Interviewer: How does a binder grip a helical surface where small alanines and an isoleucine lie among acidic and basic side chains?

Designer: It has to cover the nonpolar patches while giving nearby charges suitable partners. That is the problem on this phasin domain-containing protein from Sphingomonas, and our binder is a nanobody. The structures and binding outcomes are all predictions, with no measured affinities behind them.

Interviewer: The target sequence is MTDDRNDMGRAAADAAQNATDRMRASGQHMLESGSTISTKILDQVESNTQEAFAAMRAAAQAKDLSQVMQIQSDYLRTQGQRSMEQAREIGQLIMQFGRASVSPGGGSDAA

The starting nanobody is QVQLQESGGGLVQPGGSLRLSCAASGTSLSYFRLGWYRQAPGKERELVASILTSGSADYAESVEGRFTISRDNVKNTLYLQMNSLKPEDTAMYYCRDIYSDSWGQGTQVTVSS

Predicted structure:
């Protein structure tokens, strides 16, 4: 009879500790996720800017108008592909953040 | 005016690896799209891989998963890491600004037992 009460008390204490650990992990994940997403967006903006200038320099060095048009078409097509990839990267980070917020403390680490 | 010089070719057994280098001489390696081409005996030159200033890369279907293109804008160098080489990869390899009309001497890659 007393063993049942001691077991229930230990189970409650373990549950409380697990909840506390999950709350601490969730808070840390939110801070890390926000910094990671912001840094990724800045990297993408820098990359897009470098690409735009590289395309403009290539067009300025082009031999004729036909090659200018080829370079600009390549840039526009590539920028579309990059925008989709960049959106996918941000979405994946947001999904990782969402999983960590729901299941902090390692449940999502296995996935 | 920038000149691109290829190196790193050689003889390798099937399944082996090589890393090609392309060094820029001149003023800048700030090109929009750089690429590696190859020309096997009796065939036309074909684009193998290309890479943007941002580092985004495209590959020919025949080499995807085996070859990796990269660039180091600080050293003005373009690389092609070739893994799991096959006899069909035997060719003269060239690096080039995709939008230029000049070719270097190339570097020979031979894959045979």
């Amino acid at each position: 009879m007393t063993d049942d009460r001691n077991d229930m008390g230990r189970a409650a204490a373990d549950a409380a500790q697990n909840a506390t650990d999950r709350m601490r992990a969730s808070g840390q994940h939110m801070l890390e996720s926000g910094s990671t997403i912001s840094t990724k967006i800045l990297d993408q903006v820098e990359s897009n800017t470098q690409e735009a200038f590289a395309a403009m320099r290539a067009a300025a060095q082009a031999k004729d108008l036909s090659q200018v048009m080829q370079i600009q078409s390549d840039y526009l097509r590539t920028q579309g592909q990059r925008s989709m990839e960049q959106a996918r990267e941000i979405g994946q980070l947001i999904m990782q953040f969402g999983r960590a917020s729901v299941s902090p403390g390692g449940g999502s680490d296995a996935a | 005016q920038v000149q691109l010089q290829e190196s790193g070719g050689g003889l390798v057994q099937p399944g082996g690896s090589l890393r090609l280098s392309c060094a820029a001489s001149g003023t800048s390696l700030s090109y929009f799209r750089l690429g590696w081409y190859r020309q096997a005996p009796g065939k036309e030159r074909e684009l193998v891989a290309s890479i943007l200033t941002s580092g985004s890369a495209d590959y020919a279907e025949s080499v995807e998963g085996r070859f990796t293109i990269s660039r180091d804008n600080v050293k003005n160098t373009l690389y092609l890491q070739m893994n799991s080489l096959k006899p069909e990869d035997t060719a003269m390899y060239y690096c080039r600004d995709i939008y230029s009309d000049s070719w270097g001497q190339g570097t020979q890659v031979t894959v045979s037992s």

Designer: Numbering runs sequentially along each chain, without an antibody scheme. Every swap is in the nanobody, and the residues it touches are the target's. CDR1, CDR2 and CDR3 are the nanobody's binding loops.

Interviewer: Take p.Ser30Tyr, p.Ser54Pro, p.Tyr99Val and p.Asp101Glu. Ser30 in CDR1 grazes Ala54 and Arg57, and Ser54 in CDR2 hydrogen-bonds to Glu51 and Arg82. In CDR3, Tyr99 lies along Gln67, Gln70, Ile71 and Asp74, while Asp101 pairs with Lys63. Is the predicted effect enhancing, neutral or detrimental?

Designer: Detrimental, with no reliable placement, so the start remains the working design. Valine cannot make Tyr99's side-chain hydrogen bond to Asp74, and proline lacks a backbone NH. Either might matter.

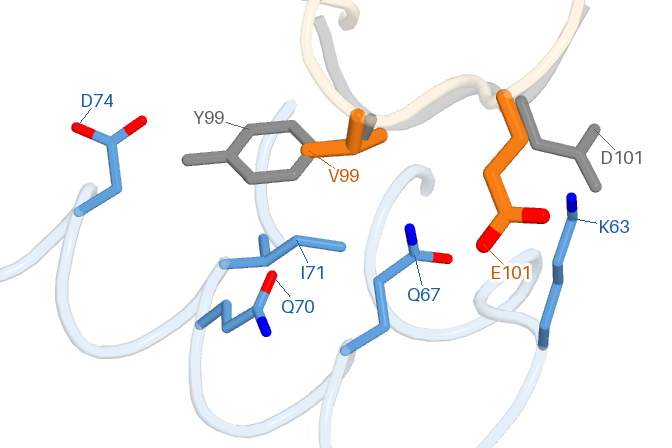
The p.Tyr99Val and p.Asp101Glu swaps near Lys63, Gln67, Ile71 and Asp74, with old side chains gray, new ones orange and target residues blue. Dashes in these pictures mark polar contacts in a single prediction; the text goes by what most predictions agree on, which may be fewer bonds.

Interviewer: Consider p.Tyr31Trp, p.Phe32Tyr, p.Thr53Arg and p.Asp101Gln. Phe32 rests against Glu51, Ala54, Ala55, Asp74 and Tyr75. Thr53 meets Ala54, Tyr31 brushes it, and Asp101 pairs with Lys63. Is the modelled hold reduced?

Designer: Yes, and the binding position becomes uncertain. Arginine may crowd Ala54, and glutamine gives up a salt bridge, but the four effects cannot be separated.

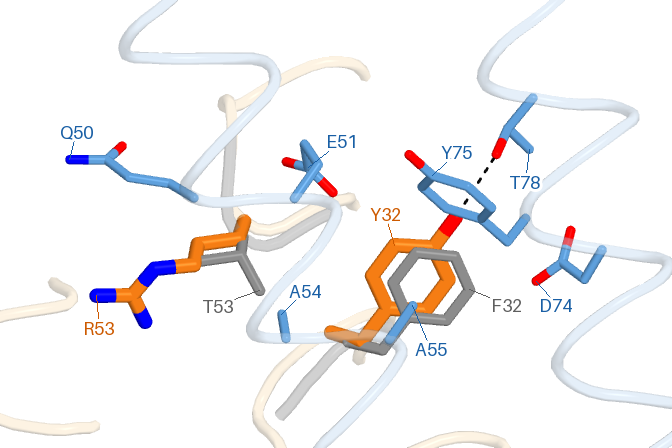
The p.Phe32Tyr and p.Thr53Arg swaps near Glu51, Ala54, Asp74 and Tyr75.

Interviewer: In CDR2, Leu52 touches Glu51. Where is p.Leu52Phe predicted to land relative to the working design?

Designer: Above it, so it becomes the working design. Phe52 keeps Glu51 and also reaches Asp74 and Thr78, probably because the broad ring spans more of the helical surface. The nanobody's Asp58 gains a salt bridge to Arg77 and its Ser54 settles against Arg82, although Tyr99 loses some contact with Asp74.

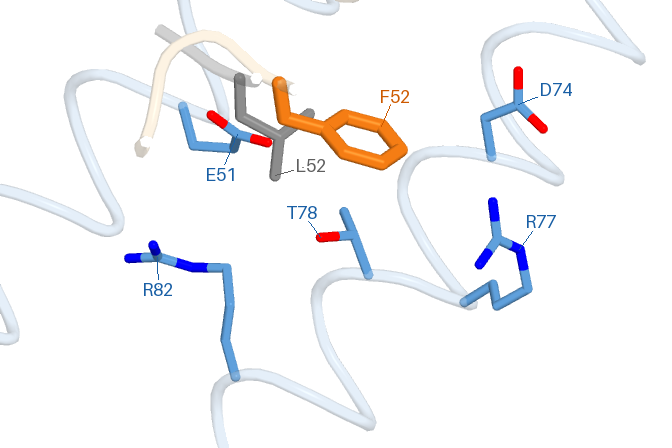
The p.Leu52Phe swap with Glu51, Asp74 and Thr78.

Interviewer: How would you classify p.Phe32Ser, p.Ser54Val and p.Ser56Thr? Phe32 now also meets Ile71, Ser54 bonds to Glu51 and Arg82, and Ser56 skims Thr78 and Arg82.

Designer: Strongly detrimental in the prediction, with no dependable arrangement. Serine would leave much of the Ala54, Ala55 and Ile71 patch uncovered, which is one plausible cause.

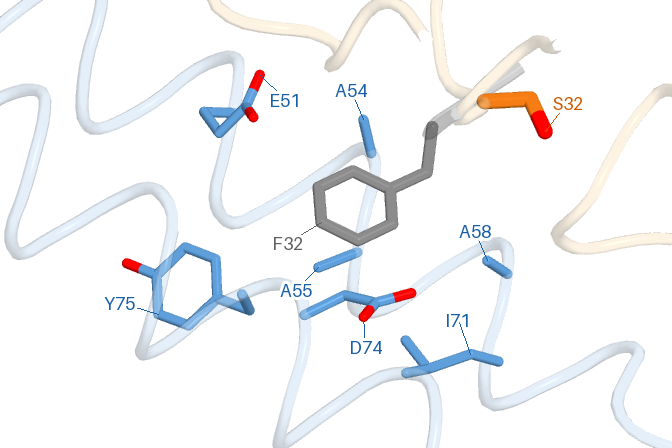
The p.Phe32Ser swap facing Ala54, Ala55, Ile71 and Tyr75.

Interviewer: Arg33 in CDR1 forms a salt bridge with Asp74 but sits near the like-charged Arg77. Does p.Arg33Ile loosen the predicted grip?

Designer: Yes, greatly, and no convincing complex emerges. This lone swap suggests that pairing with Asp74 is worth more than relief from Arg77's repulsion.

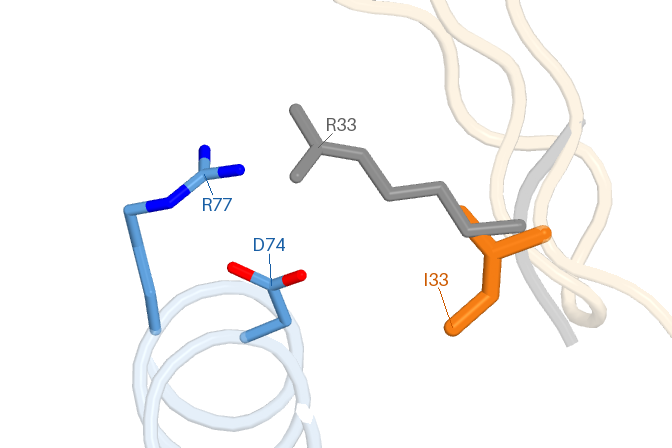
The p.Arg33Ile swap beside Asp74 and Arg77.

Interviewer: Where do p.Phe32Met, p.Phe52Ser, p.Ser54Tyr and p.Tyr99Ile land? Phe32 covers the alanine patch, Phe52 spans Glu51 to Thr78, Ser54 bonds to Glu51 and Arg82, and Tyr99 to Gln67 and Asp74.

Designer: Far below the working design in the prediction, with placement unresolved. Three contacting rings disappear together, probably costing too much packing.

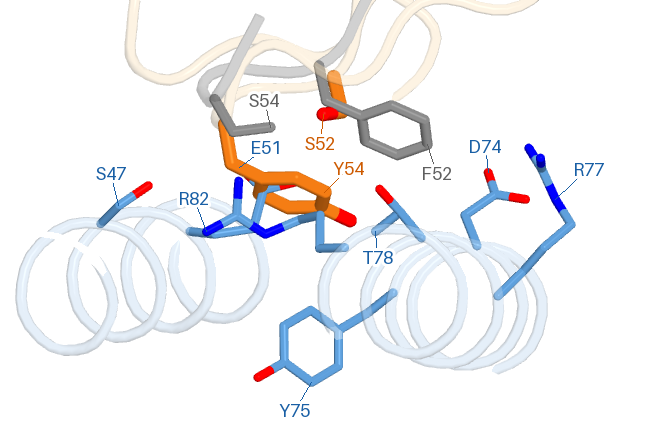
The p.Ser54Tyr and p.Phe52Ser swaps near Glu51, Asp74, Thr78 and Arg82.

Interviewer: Classify p.Arg33Lys, p.Thr53Ile, p.Ile98Tyr and p.Asp101Thr. The old residues pair with Asp74, touch Ala54, graze Gln70 and pair with Lys63, respectively.

Designer: Predicted to be very detrimental, with no trustworthy fit. Lysine keeps the charge but may miss arginine's bonding geometry, and threonine drops the Lys63 salt bridge. Neither is tested alone.

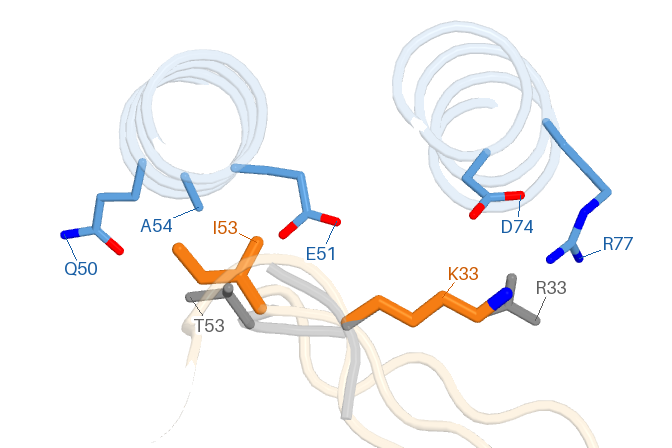
The p.Thr53Ile and p.Arg33Lys swaps near Ala54, Asp74 and Arg77.

Interviewer: Do p.Ser30Trp, p.Phe52Trp and p.Ser56Ala reduce the hold? Both serines have only glancing contacts, near Ala54 and Arg82 respectively, while Phe52 lies against Glu51, Asp74 and Thr78.

Designer: Yes, the computed hold falls sharply and the orientation is unsettled. Tryptophan could be too bulky at either position.

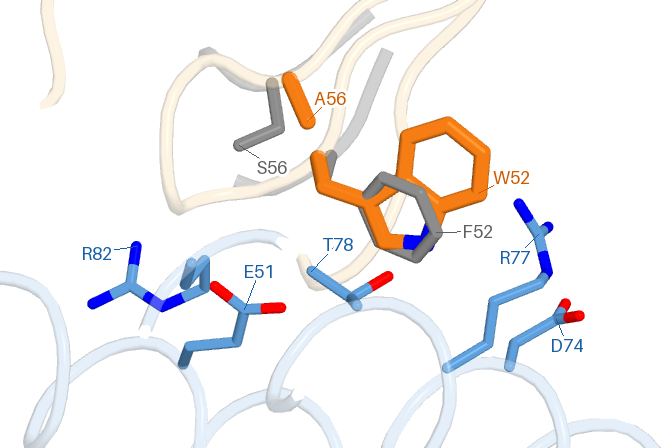
The p.Phe52Trp and p.Ser56Ala swaps near Glu51, Asp74, Thr78 and Arg82.

Interviewer: Place p.Phe52Tyr, p.Thr53Ser, p.Ser56Lys and p.Asp58Ser, all in CDR2. Phe52 meets Glu51, Asp74 and Thr78, Thr53 touches Ala54, Ser56 skims Arg82, and Asp58 pairs with Arg77.

Designer: The prediction puts them far below, without a credible docking. Removing an acid and adding a lysine probably suits the target's two arginines poorly, so this says little about tyrosine itself.

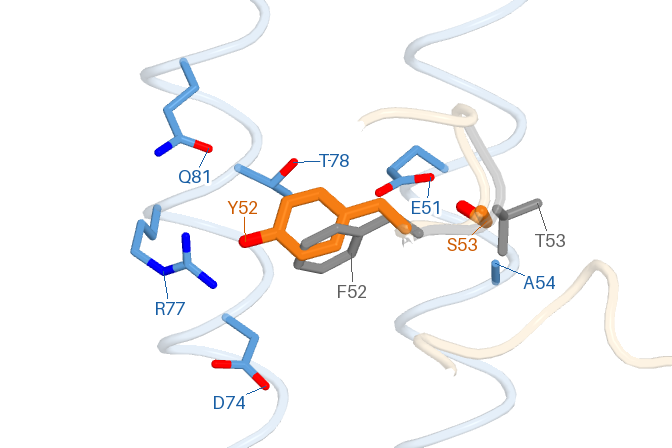
The p.Phe52Tyr and p.Thr53Ser swaps near Glu51, Ala54, Asp74 and Thr78.

Interviewer: What is the effect of p.Ser30Ala, p.Thr53Ala, p.Asp58Glu and p.Asp101Ser? Ser30 and Thr53 border Ala54, and the aspartates pair with Arg77 and Lys63.

Designer: Heavily detrimental as modelled, with no clear binding mode. One salt bridge is removed and the other may be displaced by the longer glutamate, though the cause stays open.

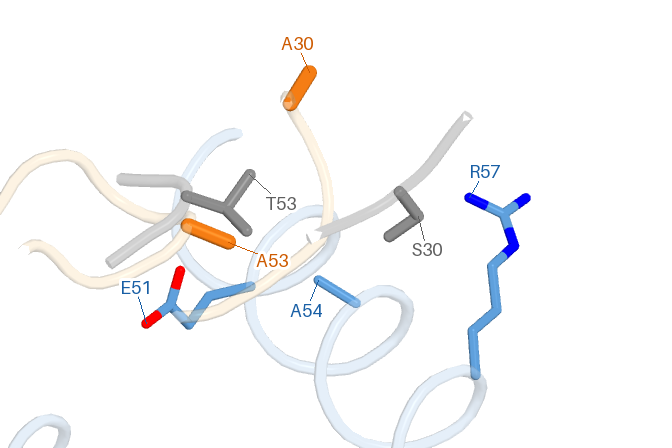
The p.Thr53Ala and p.Ser30Ala swaps near Glu51, Ala54 and Arg57.

Interviewer: Do p.Phe32Leu, p.Phe52Val, p.Thr53His and p.Tyr99Gln weaken the grip? The rings cover Ala55, Thr78 and Ile71, among others, and Thr53 touches Ala54.

Designer: Yes, the expected grip is much weaker, and the complex is ill-defined. Losing three rings may mask whatever the histidine does.

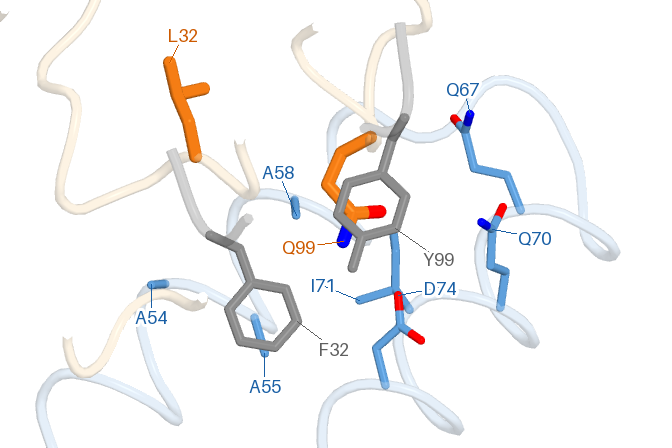
The p.Tyr99Gln and p.Phe32Leu swaps near Ala54, Ala55, Gln67, Ile71 and Asp74.

Interviewer: Where do p.Phe52Val, p.Ser56Lys and p.Ile98Val land? Phe52 reaches Glu51, Asp74 and Thr78, while Ser56 and Ile98 just brush Arg82 and Gln70, respectively.

Designer: Far below, computationally, with the position in doubt. Valine probably lacks Phe52's reach, and lysine may repel Arg82.

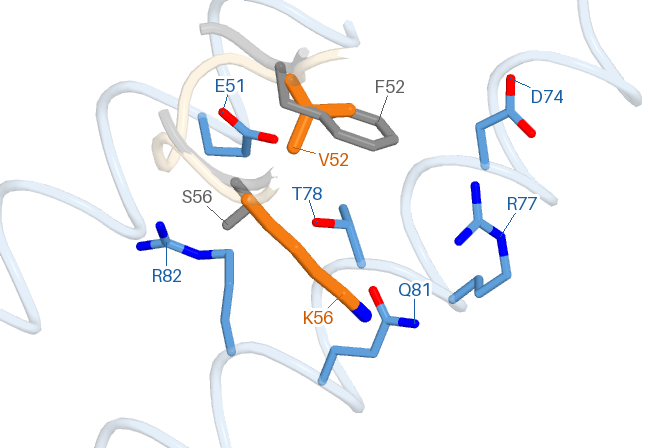
The p.Phe52Val and p.Ser56Lys swaps near Asp74, Thr78 and Arg82.

Interviewer: Classify p.Phe32Ser, p.Phe52Leu and p.Thr53Lys. Phe32 and Phe52 both contact Glu51 and Asp74, and Thr53 sits by Ala54.

Designer: Severely detrimental in the prediction, with no settled fit. Leucine undoes the earlier gain at position 52, and serine probably exposes the alanine patch again.

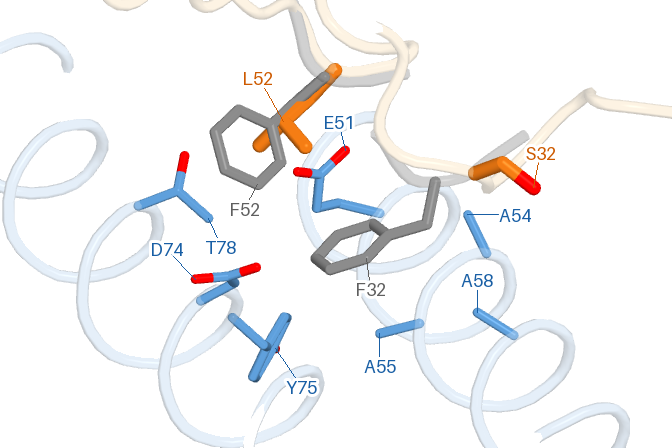
The p.Phe32Ser and p.Phe52Leu swaps near Glu51, Ala54, Asp74 and Thr78.

Interviewer: Do p.Phe32Tyr, p.Thr53His and p.Ser56Asn reduce the hold? Phe32 covers the patch around Ala55, Thr53 touches Ala54, and Ser56 skims Thr78 and Arg82.

Designer: No, the predicted hold becomes firmer, and this is the new working design. Tyr32 gains Ala58 while losing Asp74. His53 keeps Ala54 and hydrogen-bonds to Glu51, and Asn56 leans on Arg82. The nanobody's Ser54 moves against Glu51 and loses its Arg82 hydrogen bond. The new Glu51 bond plausibly helps, though credit is shared. Tyr32 and His53 each appeared in a poorer design earlier, so accompanying swaps evidently matter.

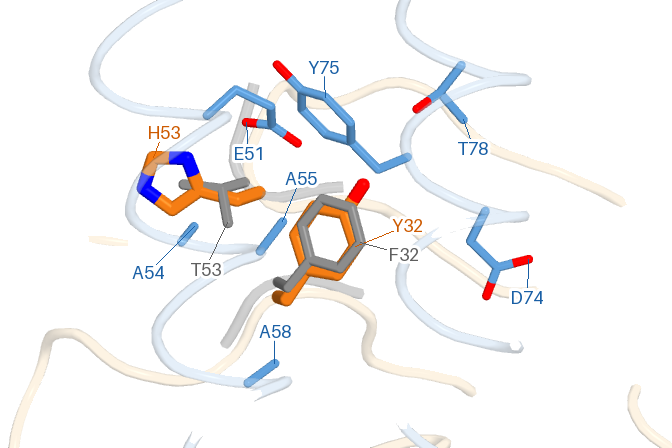
The p.Phe32Tyr and p.Thr53His swaps with Glu51, Ala54, Ala55 and Ala58.

Interviewer: Where does p.His53Thr alone land? His53 bonds to Glu51 and touches Ala54.

Designer: Far below in the prediction, with no reliable placement. Threonine is probably too short to supply that hydrogen bond. Earlier working designs manage with Thr53, so the dependence on histidine is shown only alongside Tyr32 and Asn56.

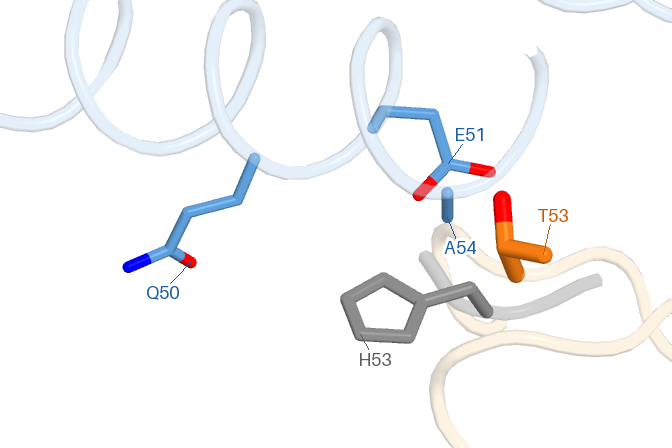
The p.His53Thr swap near Gln50, Glu51 and Ala54.

Interviewer: Classify p.Leu29Gly, p.Ser30Ile, p.Tyr31Ile and p.Ser54Gly. The three CDR1 residues have no steady partner here. Ser54 touches Glu51 and Arg82, with a backbone hydrogen bond to Glu51.

Designer: Predicted to be enhancing, and all four enter the working design. Ile30 rests against Gln50 and Ala54, while Gly29 and Ile31 have no lasting contacts. Gly54 bonds through its backbone to both Glu51 and Arg82, perhaps because glycine lets the loop approach more freely. Asn56 adds contact with Thr78 and a hydrogen bond to Gln81. In exchange, Tyr32 loses Tyr75, His53 loses Ala54 and Tyr99 loses Gln70. No single swap can claim the gain.

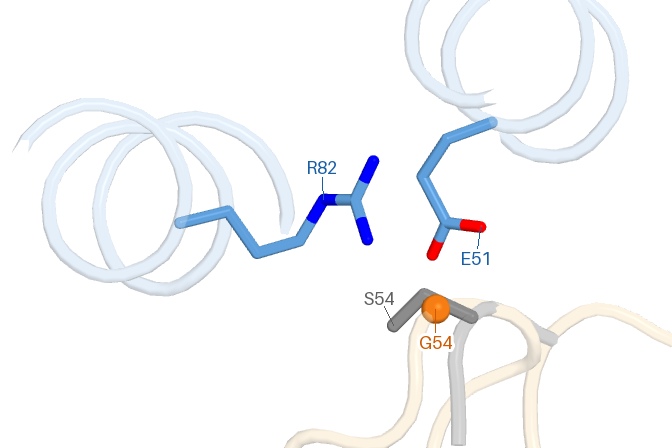
The p.Ser54Gly swap with Glu51 and Arg82.

Interviewer: Do p.Tyr32His, p.His53Thr and p.Gly54Thr reduce the hold? Tyr32 covers the alanines and Ile71, His53 bonds to Glu51, and Gly54 to Glu51 and Arg82.

Designer: Yes, the modelled hold drops steeply, leaving the arrangement uncertain. The p.His53Thr swap already hurt on its own, and a branched residue at 54 may also disturb the backbone bonds.

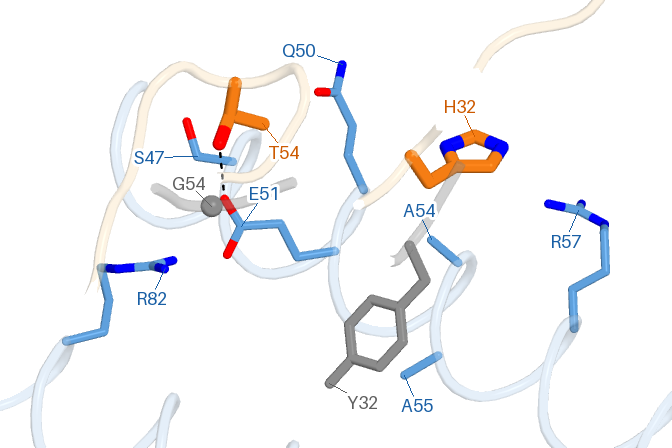
The p.Tyr32His and p.Gly54Thr swaps near Glu51, Ala54, Ala55 and Arg82.

Interviewer: Ile98 in CDR3 now has no steady partner. Where does p.Ile98Val land?

Designer: About on par in the prediction, so Ile98 stays. Valine makes no lasting contact either. That suggests the earlier design containing this swap suffered from its other changes.

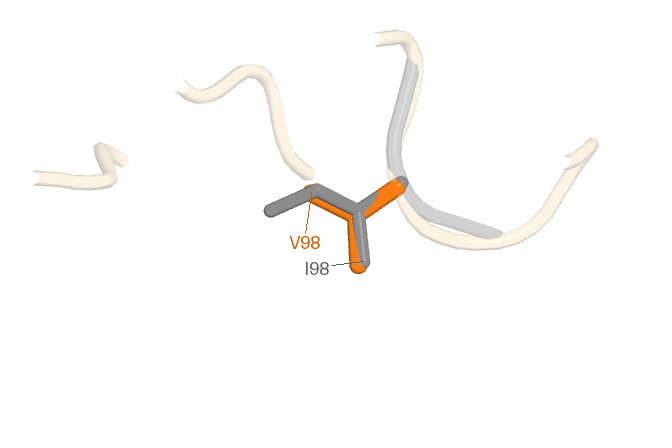
The p.Ile98Val swap, with no target residue close enough to draw.

Interviewer: Classify p.Phe52Leu, p.His53Tyr and p.Tyr99Ser. Phe52 lies against Asp74 and Thr78, and His53 bonds to Glu51. Tyr99 covers Ala58, Gln67 and Ile71 and bonds to Asp74.

Designer: Strongly detrimental as computed, with no convincing complex. Serine is unlikely to replace Tyr99's packing or reach Asp74, but the other swaps also alter established contacts.

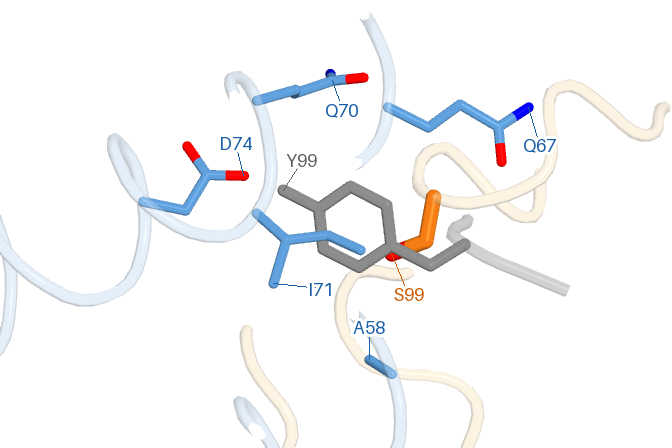
The p.Tyr99Ser swap near Ala58, Gln67, Ile71 and Asp74.

Interviewer: Which design comes out best overall?

Designer: The one carrying p.Leu29Gly, p.Ser30Ile, p.Tyr31Ile, p.Phe32Tyr, p.Leu52Phe, p.Thr53His, p.Ser54Gly and p.Ser56Asn. It is predicted to be far better than the start, with moderate confidence in its interface.

Its sequence is QVQLQESGGGLVQPGGSLRLSCAASGTSGIIYRLGWYRQAPGKERELVASIFHGGNADYAESVEGRFTISRDNVKNTLYLQMNSLKPEDTAMYYCRDIYSDSWGQGTQVTVSS

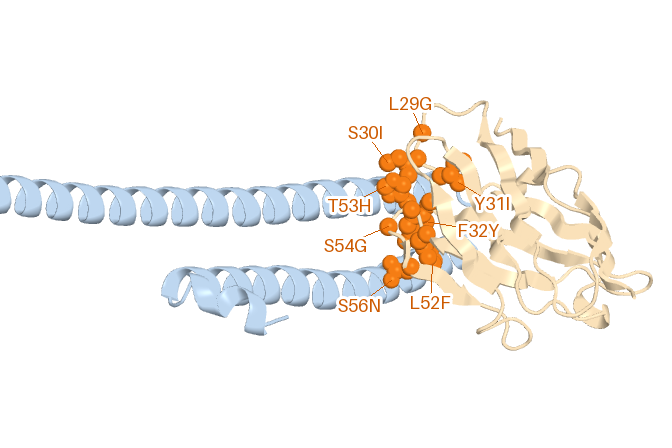
The whole final complex, with the target pale blue, the binder pale orange and side chains that differ from the start as orange spheres.

Interviewer: What does this target want from a binder?

Designer: The predictions favor aromatic cover with well-placed polar partners. On the nanobody, that means Tyr32 over the alanines and Ile71, Phe52 against Asp74 and Thr78, and Tyr99 beside Ile71 with a hydrogen bond to Asp74. They also favor Arg33 paired with Asp74, and His53 bonded to Glu51. Single swaps support positions 33, 52 and 53 most directly.

With less certainty, they favor nonpolar Ile30 by Ala54, glycine at 54 for backbone bonds to Glu51 and Arg82, neutral polar Asn56 by Gln81, and acidic Asp58 opposite Arg77. Position 98 tolerates valine. They disfavor removing Arg33's charge or returning His53 to threonine and, judging from combined swaps, shrinking the three rings or putting lysine near the target's Arg82.